The target is HrpB1, a type III secretion protein from Burkholderiales, or possibly one domain of it.

Target sequence: MDPTFHRKPFVRALIEIVSLGITHKRTEDAETVLVAVRQLRPHLTELDTFEAWIAISRGHWHDAIRTLNNLDANTRNWSLGRALMAFCQFAVGDPAWSVSANEVIEGDSTQEARSLVRLLLGKDVNVGEPEPEAPAATSFADYDPRSLPHAPLLRA

Its site is a mostly helical surface of nonpolar patches and charged side chains, which a 64-residue minibinder covers with three helices.

Starting binder: LSLLEMAKDLAKVAGNPKKLKRLLKKLVRKYDKLENSSPIERALYRAQERMVRKLFGPDPDDDD

The two are predicted to dock like this:
């Protein structure tokens, strides 16, 4: 491997390419470049932020939350990660999003993290219209037995 | 156009930080013209730029 590739300017450039790809929905290519970055910096745990961001870009909210929880355990002062957590929690309807959002607003956070939270609060101010979504709750498995009072949900 | 081709082009000049920076700026501007970004995506991109600066420091020659 060419030692020039391990120098800061090239690694920095690759990380910017990953960011560009994610913001323009080129997540497959971004993942490929991210693999190369991990090979050049195998101990750079901040790269897990990009994996969370890719999951967010794909709408895989629970995968993003899982990744961000691992980051939070390692880098508790990461205001961007907490802002992304609030966003993912809001997307899945987890009321903990407000705790995460308030921590960003009240903490020593970067402007980017604050901006993400402000966008989220703007949606909340728009009343976050309650979706008429009752039928969607039964979309997993073709059928959901509703005779609960006398039958445990035993199929196997 | 392709992120993989952009990475290959950057690799060709990896030993020259000034050429690398110029090429990266050119590629980013060209790619940015291909698609408008939402406010959320712009905020995320700026957050990543700040993270990069915190991890690697400012460019040694920031086009003074």
């Amino acid at each position: 491997m060419d030692p020039t590739f391990h120098r800061k300017p090239f690694v920095r450039a690759l990380i910017e390419i990953v960011s560009l790809g994610i913001t323009h929905k080129r997540t497959e290519d971004a993942e490929t470049v991210l693999v190369a970055v991990r090979q050049l910096r195998p101990h750079l745990t901040e790269l897990d932020t990009f994996e969370a961001w890719i999951a967010i870009s794909r709408g895989h909210w629970h995968d993003a939350i899982r990744t961000l929880n691992n980051l939070d355990a390692n880098t508790r002062n990461w205001s961007l990660g907490r802002a992304l957590m609030a966003f993912c929690q809001f997307a899945v309807g987890d009321p903990a999003w407000s705790v995460s959002a308030n921590e960003v607003i009240e903490g020593d956070s970067t402007q980017e993290a604050r901006s993400l939270v402000r966008l989220l609060l703007g949606k909340d101010v728009n009343v976050g219209e309650p979706e008429p979504e009752a039928p969607a709750a039964t979309s997993f498995a073709d059928y959901d037995p509703r005779s609960l009072p006398h039958a445990p949900l035993l199929r196997a | 156009l392709s992120l993989l081709e952009m990475a290959k082009d950057l690799a060709k000049v990896a030993g020259n930080p000034k050429k690398l920076k110029r090429l990266l700026k050119k590629l980013v501007r060209k790619y940015d013209k291909l698609e408008n970004s939402s406010p959320i995506e712009r905020a995320l991109y700026r957050a990543q730029e700040r993270m990069v600066r915190k991890l690697f420091g400012p460019d040694p020659d920031d086009d003074d």

All structures and changes in binding described here are computed, not measured. Each variant is made from the parent, the best binder so far, and its replacements carry forward only if it becomes the new parent.

If S37M and E49R are made in the binder, does binding suffer?

Prediction: No, it improves, and this variant becomes the parent. Neither old residue has a steady partner. Now M37, in a loop, rests against target T23, while R49 in helix 3 forms a salt bridge with target E16. Either the added packing or the complementary charge could be responsible.

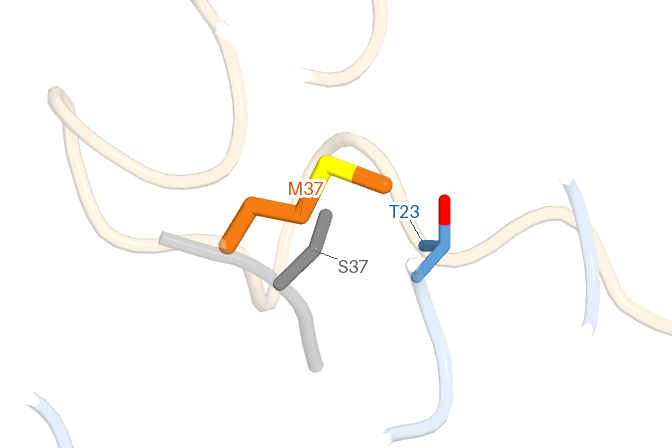
S37M beside target T23, with the old side chain gray, the new one orange and target residues blue. Here and below, any dashes link polar atoms that lie close in one sampled model; the text follows the consensus of the predictions, so the two can differ.

What would you expect from L3R, I40F and R46N together?

Prediction: A large decline in binding. In the parent, L3 lies against target I17, G21, D29 and A30, I40 meets target F87 and L119, and R46 grazes target E112. The variant cannot be placed reliably on the target, so no new contacts explain the loss.

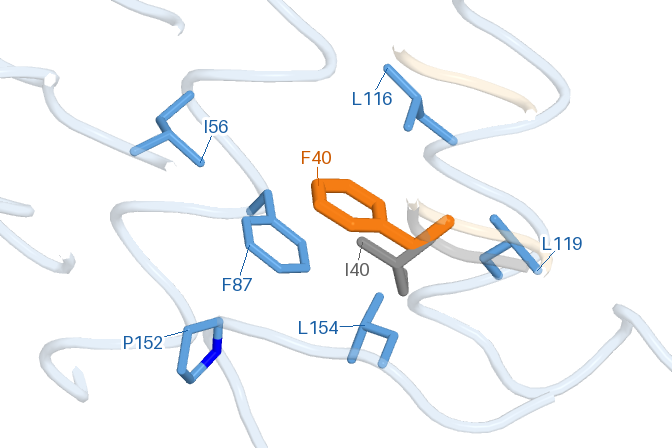
I40F among target I56, F87, L116 and L119.

Is pairing L3I with L20A favourable for binding?

Prediction: No, unfavourable. In helix 1, I3 keeps most of leucine's contacts, losing target A30. In helix 2, alanine gives up the binder leucine's hold on target P9, F10 and A13. Uncovering that nonpolar patch seems the likelier cost.

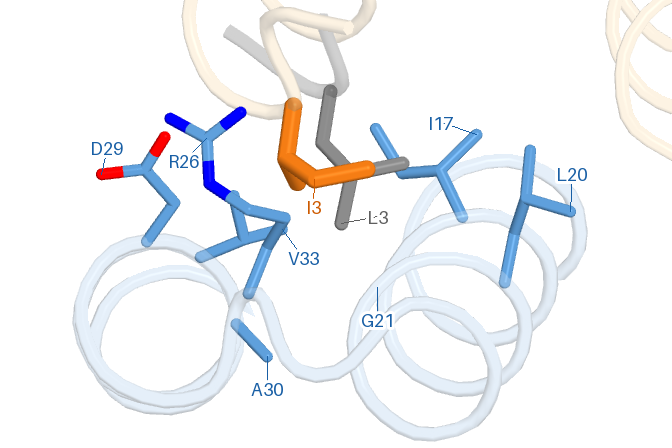
L3I near target I17, G21, D29 and A30.

Would binding suffer with L27R, L55K and D62S?

Prediction: Yes, it would. K55 stays against target L44 and E46 and adds a salt bridge to the latter. However, S62 loses a salt bridge to target R12, and R27 loses a faint contact with target L20. The new charge pair apparently cannot offset the other changes.

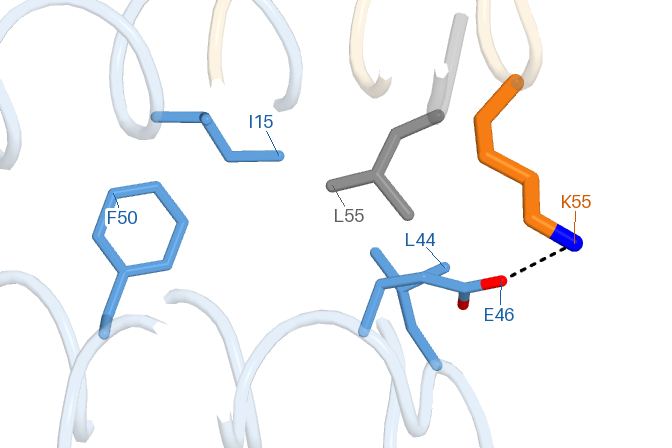
L55K beside target L44 and E46.

What outcome would you anticipate for L3A, L4F and P17E?

Prediction: Weaker binding. A3 keeps target D29, adding a backbone hydrogen bond, but no longer reaches target I17, G21 or A30. F4 meets target T32 as leucine does, and E17 turns a glancing contact with target R7 into a salt bridge. The lost packing may outweigh these gains.

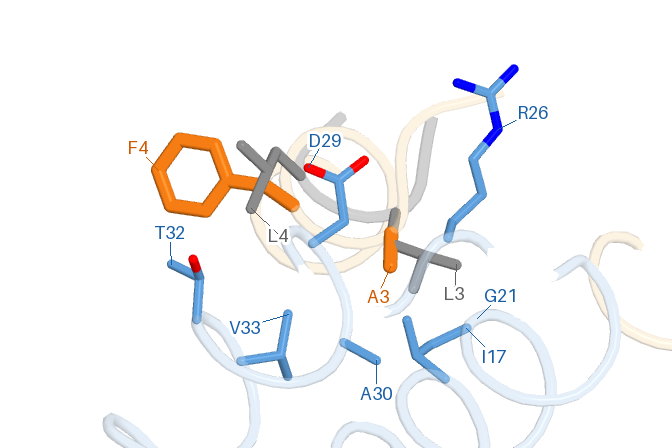
L3A and L4F with target I17, G21, D29, A30 and T32.

Does V28Y count as a favourable replacement?

Prediction: It is neutral, so the parent stays. Valine in helix 2 has no steady target contact, whereas tyrosine reaches target E16 and L20 and hydrogen-bonds to the former. Contacts elsewhere both come and go, perhaps cancelling any benefit.

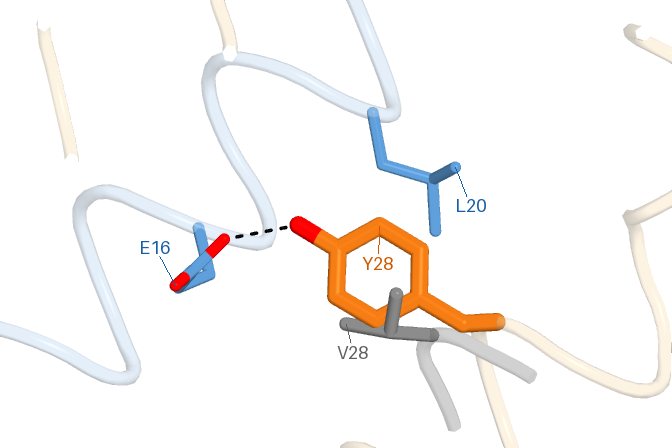
V28Y beside target E16 and L20.

If A43W is made, does binding weaken?

Prediction: No, it strengthens, and this variant becomes the parent. Alanine in helix 3 touches only target L116. Tryptophan spreads across target L80, L84, E112 and L116, hydrogen-bonding to S115 and the backbone of E112. Its broad ring probably suits this leucine-rich surface with a polar rim.

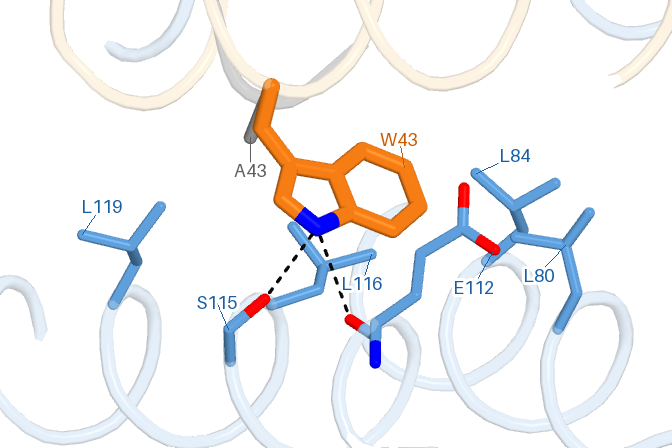
A43W among target L80, L84, E112, S115 and L116.

How would you expect binding to respond to A14M and R50H?

Prediction: It declines. M14, in a loop, keeps alanine's contacts with target F5 and F10 and adds D2 and T4. H50 still touches target E112 but loses arginine's salt bridge, a plausible cost of a shorter, mostly uncharged side chain.

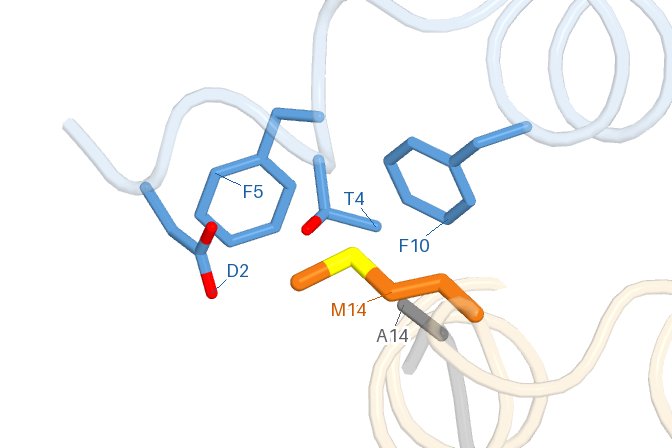
A14M beside target D2, T4, F5 and F10.

Are L3I and W43A favourable together?

Prediction: No, unfavourable. I3 trades target A30 for I17. A43 only brushes target L116 and L119, giving up tryptophan's packing and both hydrogen bonds. Undoing the earlier gain probably explains the decline.

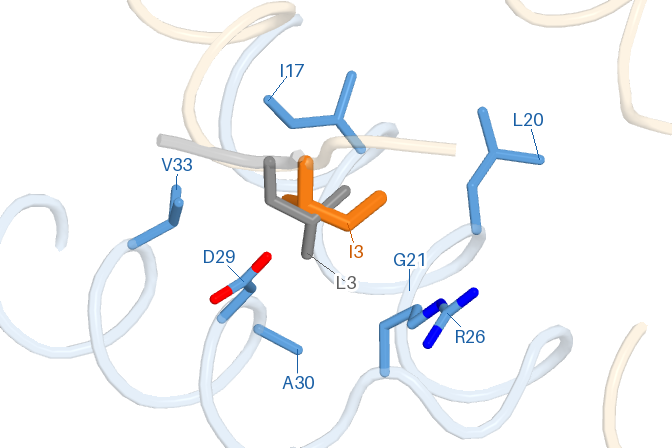
L3I with target I17, G21, D29 and A30.

Do L4V and I40Q harm binding?

Prediction: Yes, they do. V4 retains the contact with target T32. Q40 keeps target F87 but loses L119, and binder W43 loses its hydrogen bond to target S115. A polar amide may suit this oily patch less well than isoleucine.

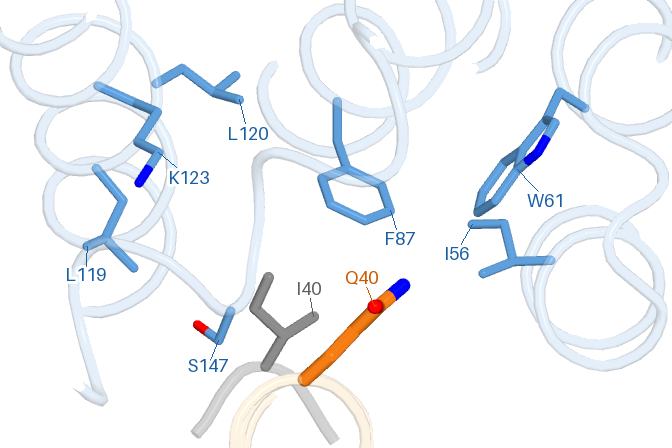
I40Q among target I56, F87 and L119.

What would you anticipate from P39Y, E41D and R49H?

Prediction: A decline in binding. Y39 firms up a light contact with target L119 and hydrogen-bonds to S115. D41 forms a salt bridge with target K25, where the parent's glutamate has no steady partner. H49, however, loses the salt bridge to target E16, which may matter more.

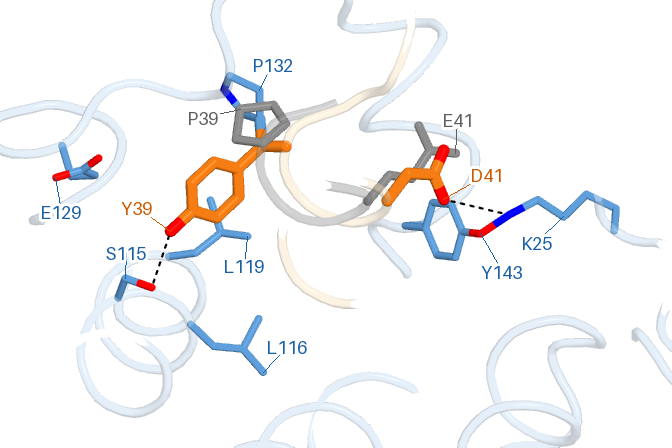
P39Y and E41D near target K25, S115 and L119.

Is combining Y31S with W43V good for binding?

Prediction: Neither good nor harmful, and the parent stays. S31 hydrogen-bonds to target H24 but sheds tyrosine's packing against target L20 and H24. V43 lacks tryptophan's hydrogen bonds yet sits against target S115, L116 and L119. This packing, with new contacts elsewhere, may compensate.

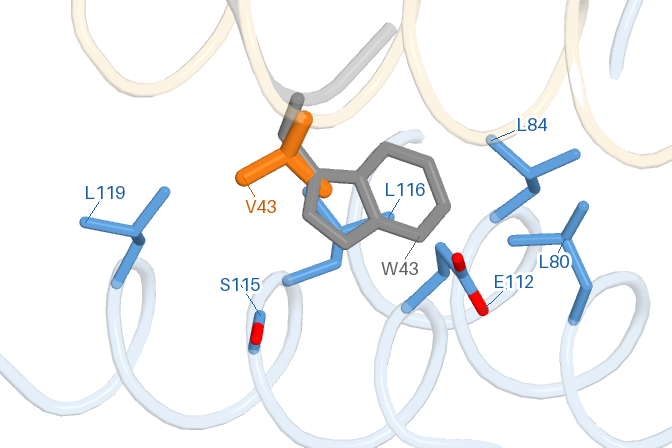
W43V among target L80, L84, S115, L116 and L119.

Would S38T cost the binder any affinity?

Prediction: No, it holds steady, and the parent is kept. Neither serine nor threonine makes lasting contact with the target from this loop position.

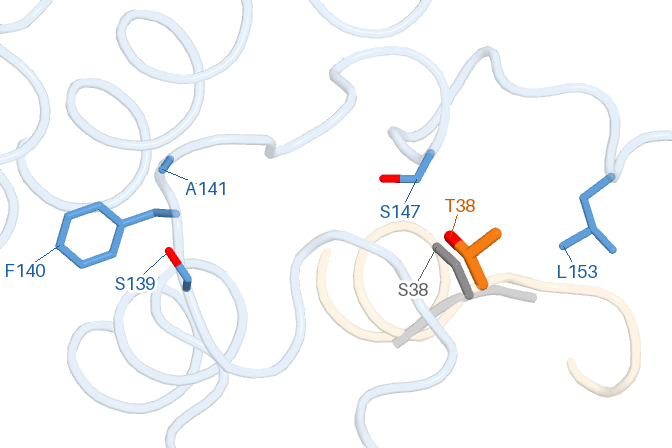
S38T with target S139, F140 and A141.

If you try I40N and G57W, what happens to binding?

Prediction: It falls sharply. N40 leaves target F87 and L119 for S139 and D142, and binder W43 loses target L80 and L84, suggesting a rearranged interface. W57 leans on target R12 but lacks glycine's backbone hydrogen bond to it. Either replacement could drive the loss.

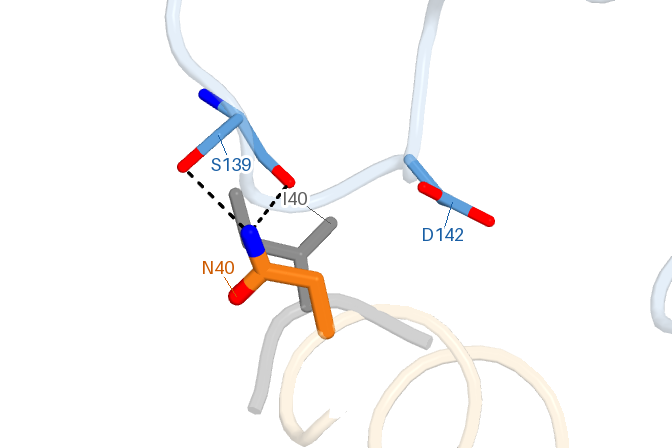
I40N near target S139 and D142, with the old binder laid onto the new pose.

Are L3I, L24R and Q48H a favourable combination?

Prediction: Yes, favourable, and this variant becomes the parent. R24 keeps leucine's contacts with target A13 and E16 and adds a salt bridge to E16, despite lying against the target's positive R12. H48 retains target F50 and W53, trades S19 and I22 for T49 and L80, and hydrogen-bonds to T49 instead of S19. I3 again swaps target A30 for I17. The new polar pairings may help, but no replacement earns the credit alone.

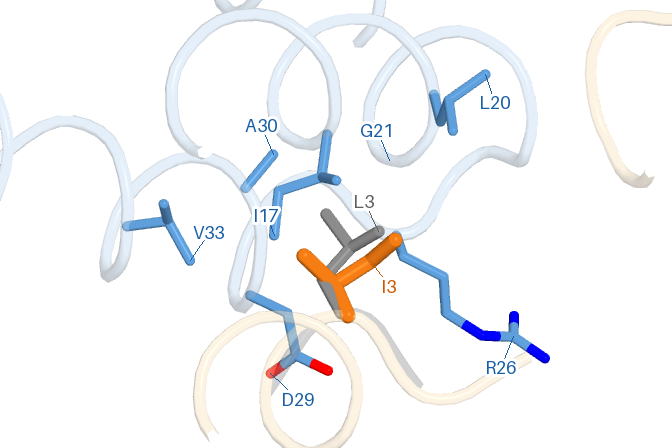
L3I beside target I17, G21, D29 and A30.

Does binding suffer with W43A and V52I?

Prediction: Yes, it suffers. I52 adds target R12, I15 and E16 to valine's contact with F50, but A43 keeps only target L116 of tryptophan's partners. Losing the ring may be costly, though crowding by isoleucine could also contribute.

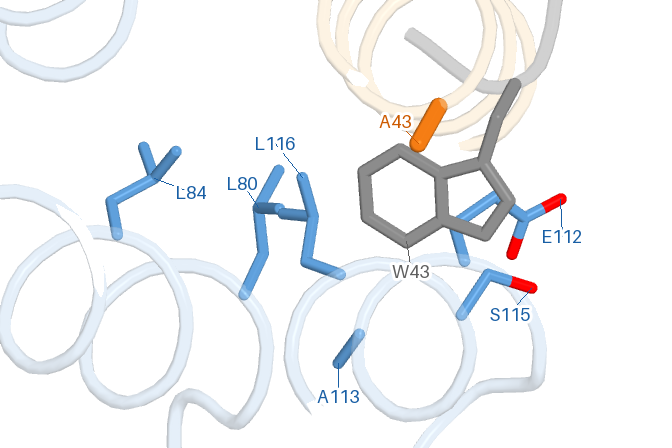
W43A among target L80, L84, E112, S115 and L116.

What outcome would you expect from D32G, L44N and H48Q?

Prediction: Essentially no change, so the parent stays. G32, like aspartate, only skims target L20. N44 loses target L84 but gains a hydrogen bond to W53, and Q48 hydrogen-bonds to target S19 in place of T49. These exchanges seem to balance.

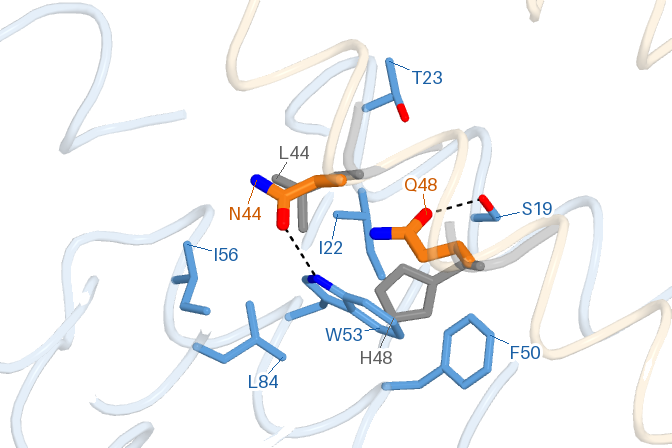
H48Q and L44N near target S19, F50, W53 and L84.

Is it favourable to make W43A, L44N and H48Q together?

Prediction: It is neutral, and none carries forward. N44 and Q48 again hydrogen-bond to target W53 and S19, while A43 keeps only target L116. The contacts do not explain why losing tryptophan is tolerated here, but its value appears to depend on its neighbours.

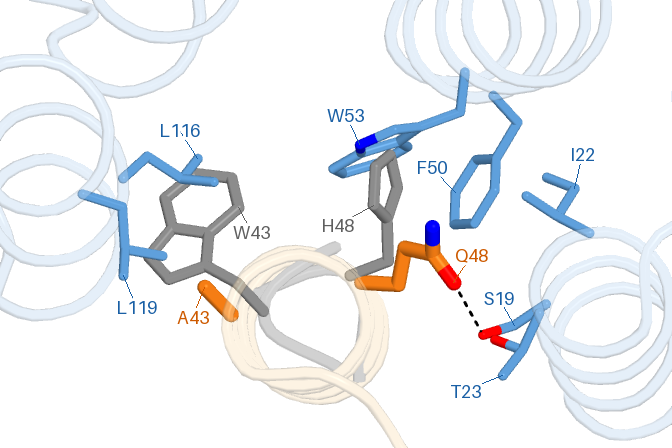
H48Q and W43A near target S19, F50, W53 and L116.

The best design overall carries L3I, L24R, S37M, A43W, Q48H and E49R, and is predicted to bind far better than the start, with a confidently modelled interface.

Final binder: LSILEMAKDLAKVAGNPKKLKRLRKKLVRKYDKLENMSPIERWLYRAHRRMVRKLFGPDPDDDD

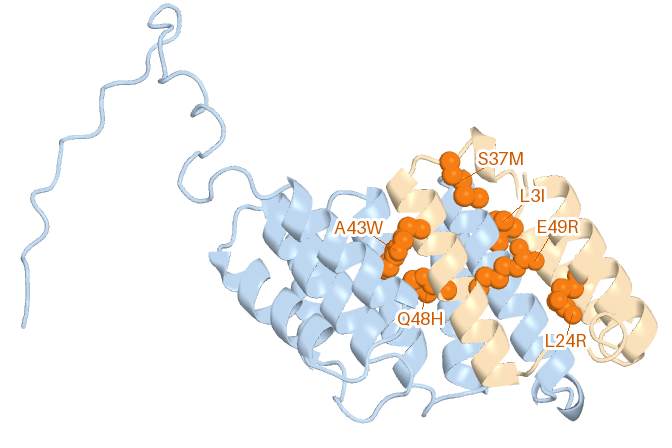
The final complex, with the target pale blue, the binder pale orange and side chains that differ from the start as orange spheres.

What, then, does this target want from a binder?

The predictions favour nonpolar side chains over its nonpolar patches: leucine or isoleucine at binder position 3 near target I17 and G21, leucine at 20 against target P9 and F10, and isoleucine at 40 against target F87. Tryptophan at binder position 43 is the only replacement predicted to help on its own, although valine or alanine is tolerated in some combinations.

They also favour arginines at binder positions 24 and 49 facing target E16, and at 50 facing target E112. Binder position 48 suits a side chain that both packs and hydrogen-bonds beside target F50 and W53, either histidine or, alongside binder N44, glutamine.

Judging from combined replacements, the predictions discourage alanine or arginine at binder position 3, alanine at 20, amides or phenylalanine at 40, histidine at 49 or 50, and tryptophan at 57. Extra contacts alone do not ensure better predicted binding, especially when existing packing or salt bridges are lost.